# Reading mutations in a minibinder against Rex

The target is the redox-sensing transcriptional repressor Rex, from Bacillota.

Target sequence: MKKYSISKQALQRLPSYLNYLNWAKRENVKNISSPTIASDLKLNEVQVRKDLAAISSTGGKPRLGYNVDTLISDIKVFLGYDETDKAVLIGAGQLGRALLSYNGYEDYGLEIVAAFDVDNAVVGKKFKGKPIYHIDMLDRVCKKNNIHIGIITVSAENAQEACDKLVECGILAIWNFAPCHLVVPDNILVQHENTAASLAFLSMHLREKMKNEK

Starting binder, 94 residues: STLLDRLVHQPFLAEIGFRAYGIDQGVDEERLDRLGKAFGKAATKASDDFFKENKDPIPFSITAKVDKDYNATVSVKIGDEVVAEAKSKDYIVN

Backbone model:
Amino acid sequence: MKKYSISKQALQRLPSYLNYLNWAKRENVKNISSPTIASDLKLNEVQVRKDLAAISSTGGKPRLGYNVDTLISDIKVFLGYDETDKAVLIGAGQLGRALLSYNGYEDYGLEIVAAFDVDNAVVGKKFKGKPIYHIDMLDRVCKKNNIHIGIITVSAENAQEACDKLVECGILAIWNFAPCHLVVPDNILVQHENTAASLAFLSMHLREKMKNEK
Amino acid sequence: STLLDRLVHQPFLAEIGFRAYGIDQGVDEERLDRLGKAFGKAATKASDDFFKENKDPIPFSITAKVDKDYNATVSVKIGDEVVAEAKSKDYIVN
Repeated sequence: MKKYSISKQALQRLPSYLNYLNWAKRENVKNISSPTIASDLKLNEVQVRKDLAAISSTGGKPRLGYNVDTLISDIKVFLGYDETDKAVLIGAGQLGRALLSYNGYEDYGLEIVAAFDVDNAVVGKKFKGKPIYHIDMLDRVCKKNNIHIGIITVSAENAQEACDKLVECGILAIWNFAPCHLVVPDNILVQHENTAASLAFLSMHLREKMKNEK
Repeated sequence: STLLDRLVHQPFLAEIGFRAYGIDQGVDEERLDRLGKAFGKAATKASDDFFKENKDPIPFSITAKVDKDYNATVSVKIGDEVVAEAKSKDYIVN
């Protein structure tokens, strides 16, 4: 891994490059130049060239530019996204199992290692290879695996209790899918998903407001 | 955040909604995986097509119409107007 000095401003641009390159990959772009990246992101071309030179393992090729796949990989390594953060998920109902079934978490450096529930009908089973434990096992699993990310998928009426248990178990970041506000200590990060309890697939996302706009 | 971040996030939530629906309907894990991946690709395609034509940030939503075989027509909407659409059947891997 290269450890060249890179400015804080350059470091802040890397996630934008990554998002752009993932989009370019979906458009079947195999190689891309720093001028094209700069133009599309409305950034200074000299600055983009400098940033990519600092992070690229292979460097740009004359007339070809950078290989998109390689550059994506290089940026992920530089940002530490090639390491996986582990999370636990509270609630193994319909939403919780839908989240367990999703295949794209590794692109974000995330792995859900287990789900937790109180319902004996699901405790002891696996879904997508992930165990469903009784909630009483939460502390043990979190500490054994150094887990600091928790995902809440329970109902609004149960969400604060789930949150409190996660915090007691050493969780520092909570991804909340419950349709409610959570009260947490100042040191706890909460990301709310405004998906509402209506995951009714046929009408999803017809609401007047977009998520993250309040 | 950026327009690209918004577009990426919406297809994720749409796919989660579809997978939750399939689970509710009793679709087995293997079939759910194929159908969910196809749905996600369709949602991403529709969102990318919309972004190609509309680079300014504007609010949008993703909806889907699902048939008995769990094939979906996935639509990007602004208000009530469909502005881009893709079919999950086009992304099924056999």

The binder meets Rex with a pair of helices. On its first helix, F12, I16 and I23 cover a largely nonpolar target surface that includes A98, L99, Y102, F127 and W175. Its second helix spans a more charged stretch of Rex, from K128 and N103 to W23, R26 and E27.

All structures and binding effects here are computed estimates, and it would take experiments to confirm them. Each trial mutates the best design so far, called the incumbent, and is judged against it.

## Trial 1: T44E

Suppose T44E were present. Would the design become a poorer binder of Rex?

Prediction: Yes, a poorer one. T44, on the binder's second helix, rests against target R26. Glutamate might seem a natural partner for arginine, but it finds no lasting contact. The binder shifts, separating its F51 from target W23 and its K52 from target E27. A nearby opposite charge does not guarantee a salt bridge.

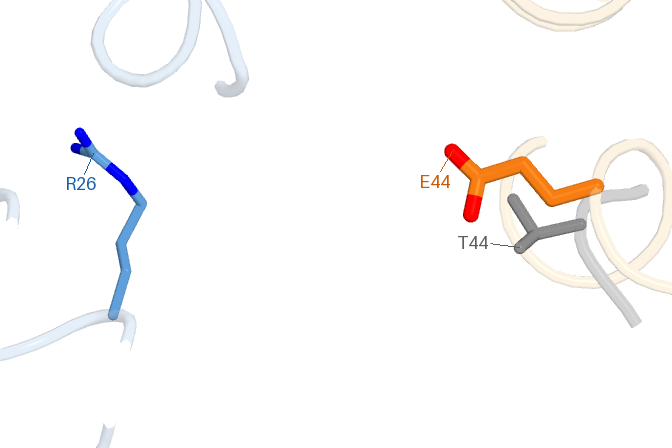
T44E beside target R26, with the old side chain in gray, the new one in orange and the target in blue. These views use one predicted model apiece and draw its polar contacts as dashes; the description keeps to bonds found in a majority of the models.

## Trial 2: Q10M, I16L and Y21F

Gain, loss or no change from Q10M, I16L and Y21F?

Prediction: A large loss. All three lie on the first helix. In the incumbent, Q10 has no regular partner, I16 nestles against target A98, L99 and Y102, and Y21 meets target F201. The variant cannot be placed reliably on Rex. Altered branching at 16 or the missing hydroxyl at 21 could matter, but no mutation can be blamed individually.

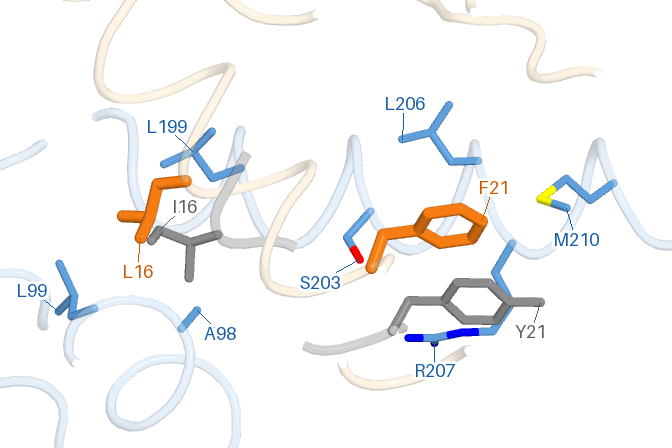
I16L and Y21F among target residues including A98, L99, L199 and L206.

## Trial 3: G17I

Does the G17I variant bind Rex more tightly than the incumbent does?

Prediction: No, less tightly. G17, on the first helix, only grazes target F201 and M204. Isoleucine settles against target T195 instead, and the binder moves. The added bulk may force a less favorable fit despite making a new contact.

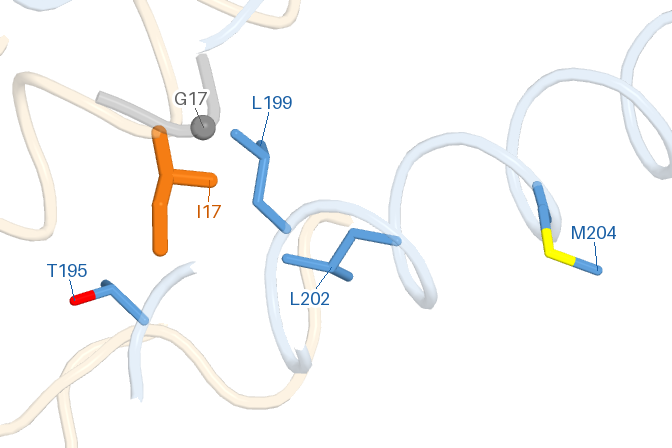
G17I with target T195, L199, L202 and M204.

## Trial 4: E29W, L32V and D33K

Rate E29W, L32V and D33K as a set: helps, hurts, or neutral?

Prediction: Hurts greatly. On the incumbent's second helix, E29 leans on target F127 and hydrogen-bonds to the backbone of target K128, while L32 brushes target S101 and F127. Binder D33 hydrogen-bonds to target N103 and forms a salt bridge with K128. The variant has no dependable placement. Putting a lysine opposite a lysine is a plausible cause, though the other mutations may contribute.

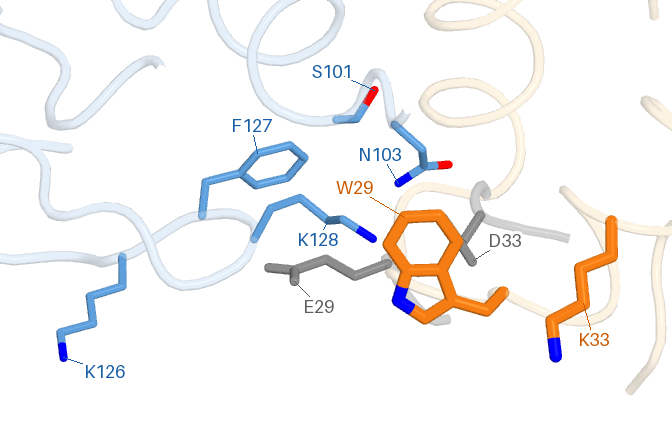
E29W and D33K laid onto the earlier design's pose, near target N103, F127 and K128.

## Trial 5: Y21N

Suppose Y21N were present. Would the design bind Rex more poorly?

Prediction: Yes, far more poorly. The first-helix tyrosine lies against target F201, whereas asparagine merely skims target L202. The binder shifts, and its R19 loses a hydrogen bond to target N103. A small polar side chain probably cannot replace the ring's broad packing surface.

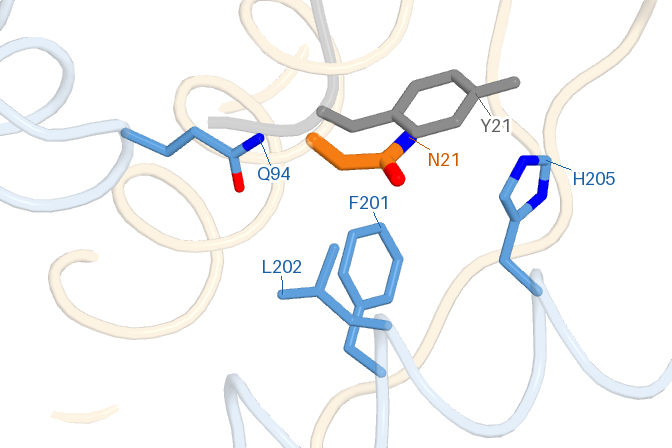
Y21N with target Q94, F201, L202 and H205.

## Trial 6: F39I

Gain, loss or no change from F39I?

Prediction: A large loss. F39, on the second helix, contacts target M204, but isoleucine keeps no hold on Rex. As the binder moves, its A20 leaves target Q94, and its R19 and E29 lose hydrogen bonds to target N103 and K128, respectively. Both side chains are hydrophobic, so the ring's size or shape seems to matter.

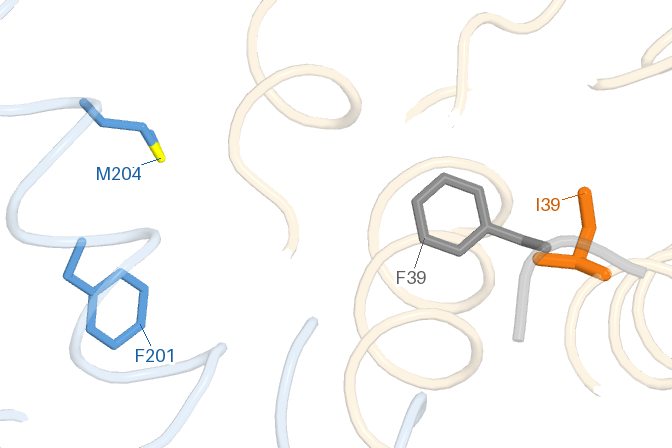
F39I with target F201 and M204.

## Trial 7: D48E

Does the D48E variant bind Rex more tightly than the incumbent does?

Prediction: Yes, more tightly. At this second-helix position, either acid sits against target W23, forms a salt bridge with R26 and lies near the like charge of E27. The differences appear elsewhere: binder T2 reaches target L41, binder L4 meets target N19, and binder D5 hydrogen-bonds to target S16, while binder T44 leaves R26. The longer side chain may give the binder's N-terminal end room to settle. D48E is carried forward.

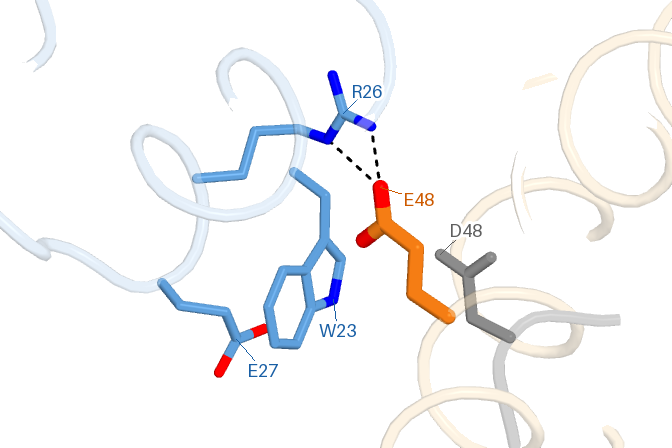
D48E with target W23, R26 and E27.

## Trial 8: P57D

Rate P57D: helps, hurts, or neutral?

Prediction: Hurts greatly. P57 sits in a binder loop with no persistent target contact, yet the variant's position on Rex becomes uncertain. The contacts do not explain this. Proline restricts backbone motion, so it may hold the loop in a useful shape.

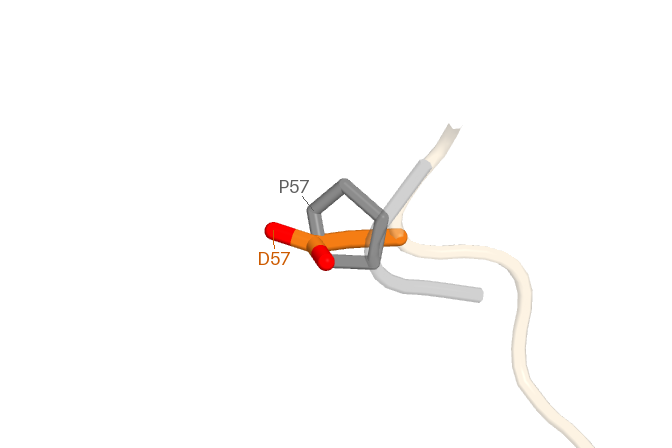
P57D laid onto the earlier design's pose, with no target residue close enough to draw.

## Trial 9: P11Q, E48D and I78R

Suppose P11Q, E48D and I78R were present. Would the design become a poorer binder?

Prediction: Yes, a much poorer one. Position 11 on the first helix and position 78 on the second strand have no steady target partner before or after. Residue 48 loses target W23 and R26 as the binder shifts, and the recently gained contacts of binder T2, L4 and D5 vanish. A new salt bridge from binder E29 to target K128 does not compensate. This trial cannot separate the three effects.

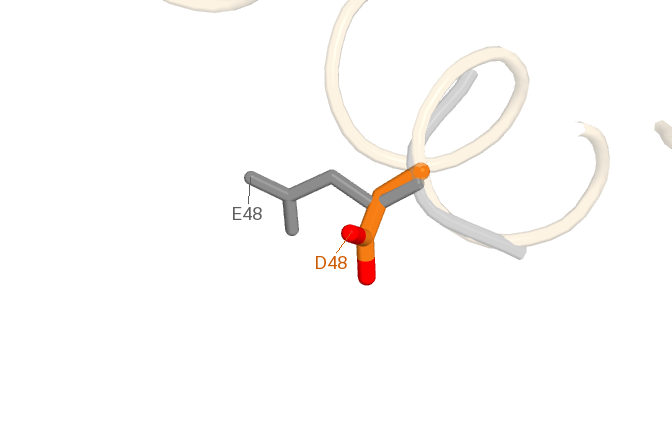
E48D with the old binder laid onto the new pose and no target residue close enough to draw.

## Trial 10: S47A

Gain, loss or no change from S47A?

Prediction: Gain. Neither serine nor alanine at this second-helix position engages Rex, but neighboring binder E48 now packs against target R26 in addition to pairing with its charge. Alanine favors helices more than serine does and may steady this segment. S47A joins D48E in the incumbent.

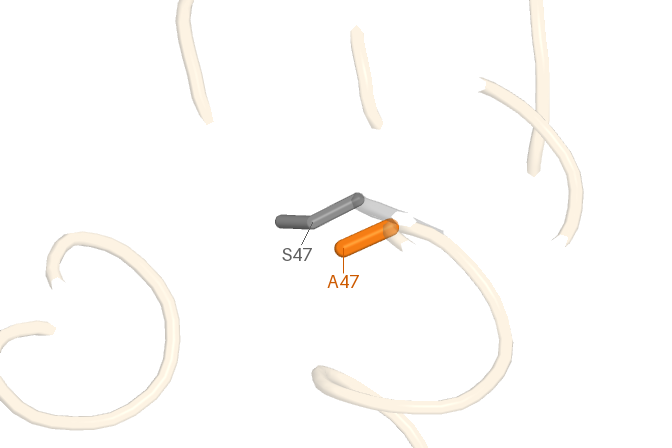
S47A, with no target residue close enough to draw.

## Trial 11: D5E, F18L and L32F

Does the variant with D5E, F18L and L32F bind more tightly than the incumbent does?

Prediction: No, far less tightly. On the incumbent's first helix, D5 hydrogen-bonds to target S16 and N19, and F18 grazes target M204. On its second, L32 lightly touches target S101. No reliable arrangement emerges for the variant. A longer acid could misalign those hydrogen bonds, but the two hydrophobic swaps might equally disturb the binder's own packing.

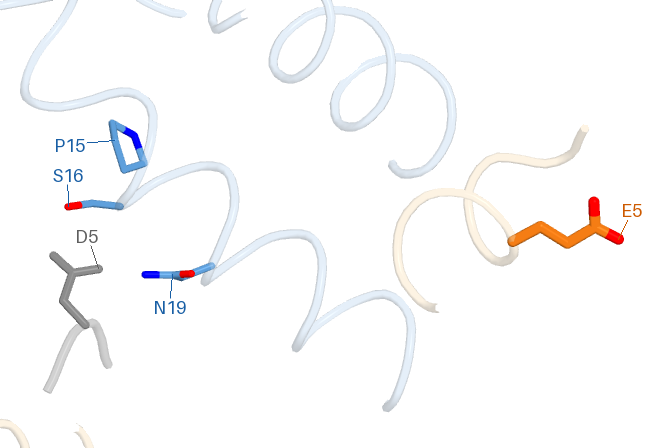
D5E laid onto the earlier design's pose, beside target P15, S16 and N19.

## Trial 12: I23Y, E29M and V66R

Rate I23Y, E29M and V66R as a set: helps, hurts, or neutral?

Prediction: Hurts greatly. Binder I23 fits against target R97, A98 and F127, binder E29 engages target F127 and the K128 backbone, and V66, on the binder's first strand, just reaches target E208. The variant finds no convincing position on Rex. Tyrosine may crowd its site, and methionine lacks glutamate's hydrogen-bonding carboxylate, but the responsibility remains unresolved.

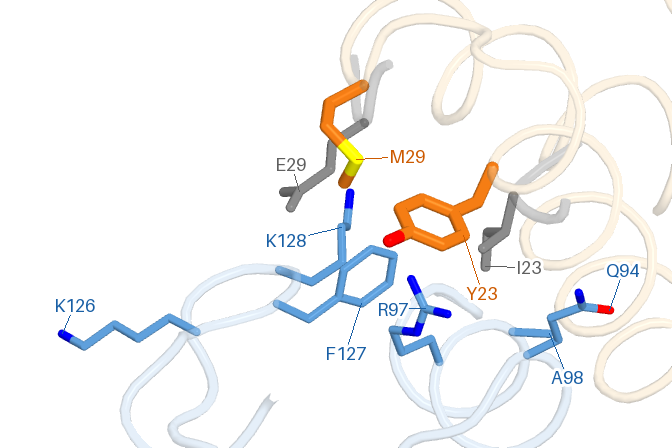
E29M and I23Y laid onto the earlier design's pose, near target R97, A98, F127 and K128.

## Trial 13: G22L, E48D and I78R

Suppose G22L, E48D and I78R were present. Would the design become a poorer binder?

Prediction: No, a better one. Position 22 on the first helix and position 78 on the second strand remain without regular target contacts. D48 keeps the packing against target W23 and the salt bridge with R26, giving up packing on R26 but adding a backbone hydrogen bond to W23. Binder L4 trades target L41 for W23, and binder L32 closes onto target S101 and F127.

Replacing glycine with leucine may firm up the helix, although no trial isolates G22L. E48D and I78R also appear in trial 9, there with P11Q and without S47A or G22L, so that loss need not count against them. All three mutations are carried forward.

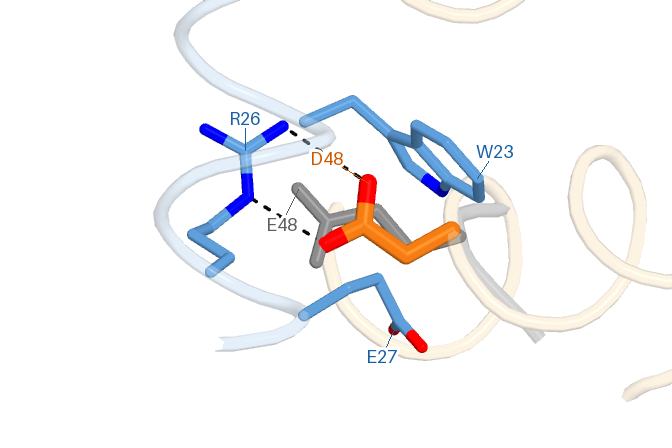
E48D with target W23, R26 and E27.

## Trial 14: R19K

Gain, loss or no change from R19K?

Prediction: A large loss. R19, on the first helix, lies against target A98 and S101 and hydrogen-bonds to S101, its backbone and N103. Lysine keeps only the A98 packing and the bond to the S101 side chain, and the binder adopts a different pose. The charge is unchanged, which suggests that this site needs arginine's broad, flat array of hydrogen-bond donors.

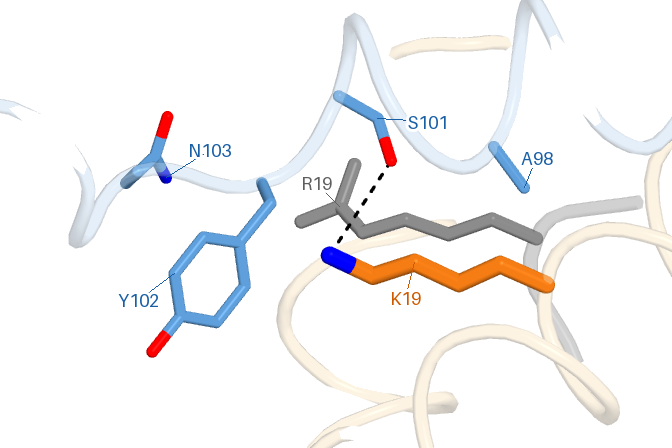
R19K with target A98, S101, Y102 and N103.

## Trial 15: D5Y

Does the D5Y variant bind Rex more tightly than the incumbent does?

Prediction: No, less tightly. Early in the first helix, aspartate's hydrogen bonds to target S16 and N19 give way to glancing contacts with target N19, Q191 and E193. Binder H9 gains packing against E193, but binder T2, L4 and F51 lose target L41, W23 and D40, respectively. A compact hydrogen-bond acceptor appears to suit this polar spot better than a bulky ring.

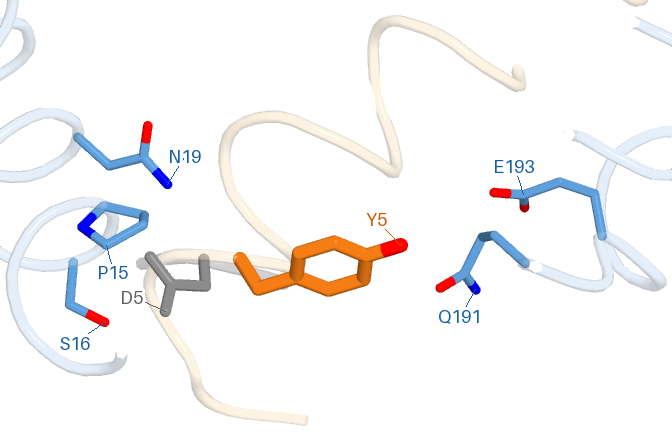
D5Y with target P15, S16, N19, Q191 and E193.

## Trial 16: D56R

Rate D56R: helps, hurts, or neutral?

Prediction: Hurts greatly. D56, in a binder loop, forms a salt bridge with target K42, which arginine scarcely touches. The binder shifts: its T2 loses target L41, its L4 moves from target W23 to L41, and its D5 loses the hydrogen bond to target N19. Turning attraction into repulsion probably unsettles this whole end of the interface.

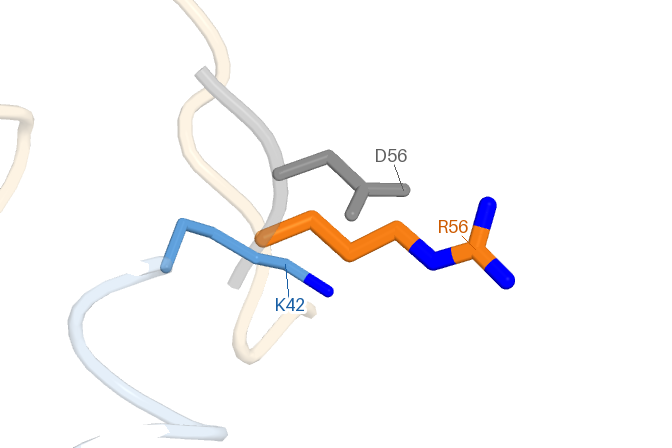
D56R with target K42.

## Trial 17: D48S

Suppose D48S were present. Would the design bind Rex more poorly?

Prediction: Yes, more poorly. Serine stays against target W23 and hydrogen-bonds to W23 and E27, but the salt bridge to target R26 is gone. In the shifted pose, binder K55 gains a salt bridge with target D40, while binder D5 and F51 lose packing against target S16 and Y20, respectively. Since aspartate and glutamate can each pair with R26, negative charge is probably what serine lacks.

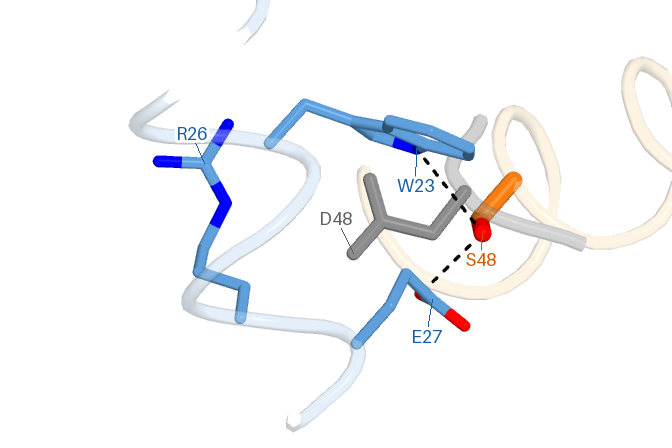
D48S with target W23, R26 and E27.

## Trial 18: F39N

Gain, loss or no change from F39N?

Prediction: A large loss. In this incumbent, F39 has no persistent target contact, and neither does its replacement. Even so, the binder moves, its L4 and T44 leave target N19 and R26, respectively, and its D48 loses the backbone hydrogen bond to target W23. Taken with F39I, this suggests that the ring supports the binder's own structure and so positions the second helix.

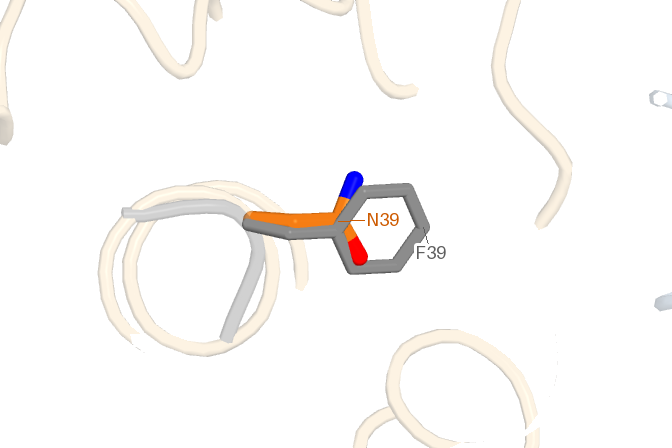
F39N with the old binder laid onto the new pose and no target residue close enough to draw.

## The resulting design

The overall best is the trial 13 design, which differs from the start by G22L, S47A and I78R. It is predicted to bind far better than the starting design, with a confidently modelled interface. None of the three changed side chains makes steady contact with Rex, so any benefit they bring is probably indirect.

Final binder: STLLDRLVHQPFLAEIGFRAYLIDQGVDEERLDRLGKAFGKAATKAADDFFKENKDPIPFSITAKVDKDYNATVSVKRGDEVVAEAKSKDYIVN

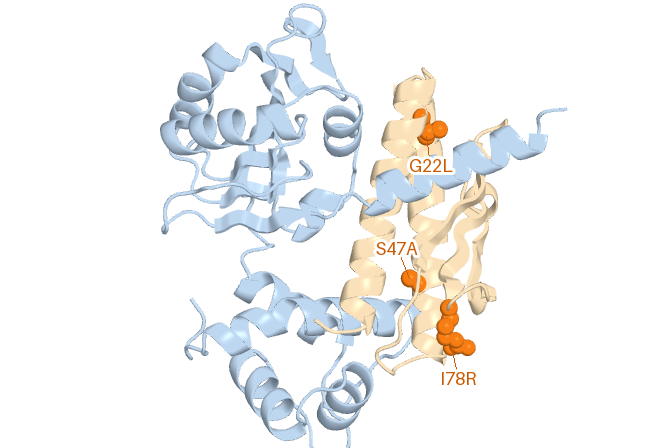
The whole final complex, with Rex in pale blue, the binder in pale orange and the side chains that differ from the start as orange spheres.

## What Rex wants from a binder

On the first helix, the predictions favor designs with a hydrophobic face: binder F12, I16 and I23 against target A98, L99, Y102, F127 and W175, though none of these three is tested alone. They favor arginine at binder position 19 for target S101 and N103, and aspartate at position 5 for target S16 and N19.

Along the second helix and the following loop, the favored designs place acids opposite the target's basic residues: binder D33 at K128, D48 or E48 at R26, and D56 at K42. Binder E29 accepts a hydrogen bond from the K128 backbone, while binder L4 and F51 supply nonpolar packing around target Y20 and W23.

Behind the interface, the predictions favor keeping binder F39 and P57, along with helix-friendly residues at 47 and possibly 22. They disfavor a bulky isoleucine at 17, a small polar residue at 21, glutamate at 44, and removing the charge at 48 or reversing it at 56. Even mild-looking mutations such as R19K and F39I carry large predicted costs, so matching charge or hydrophobicity appears insufficient without matching shape.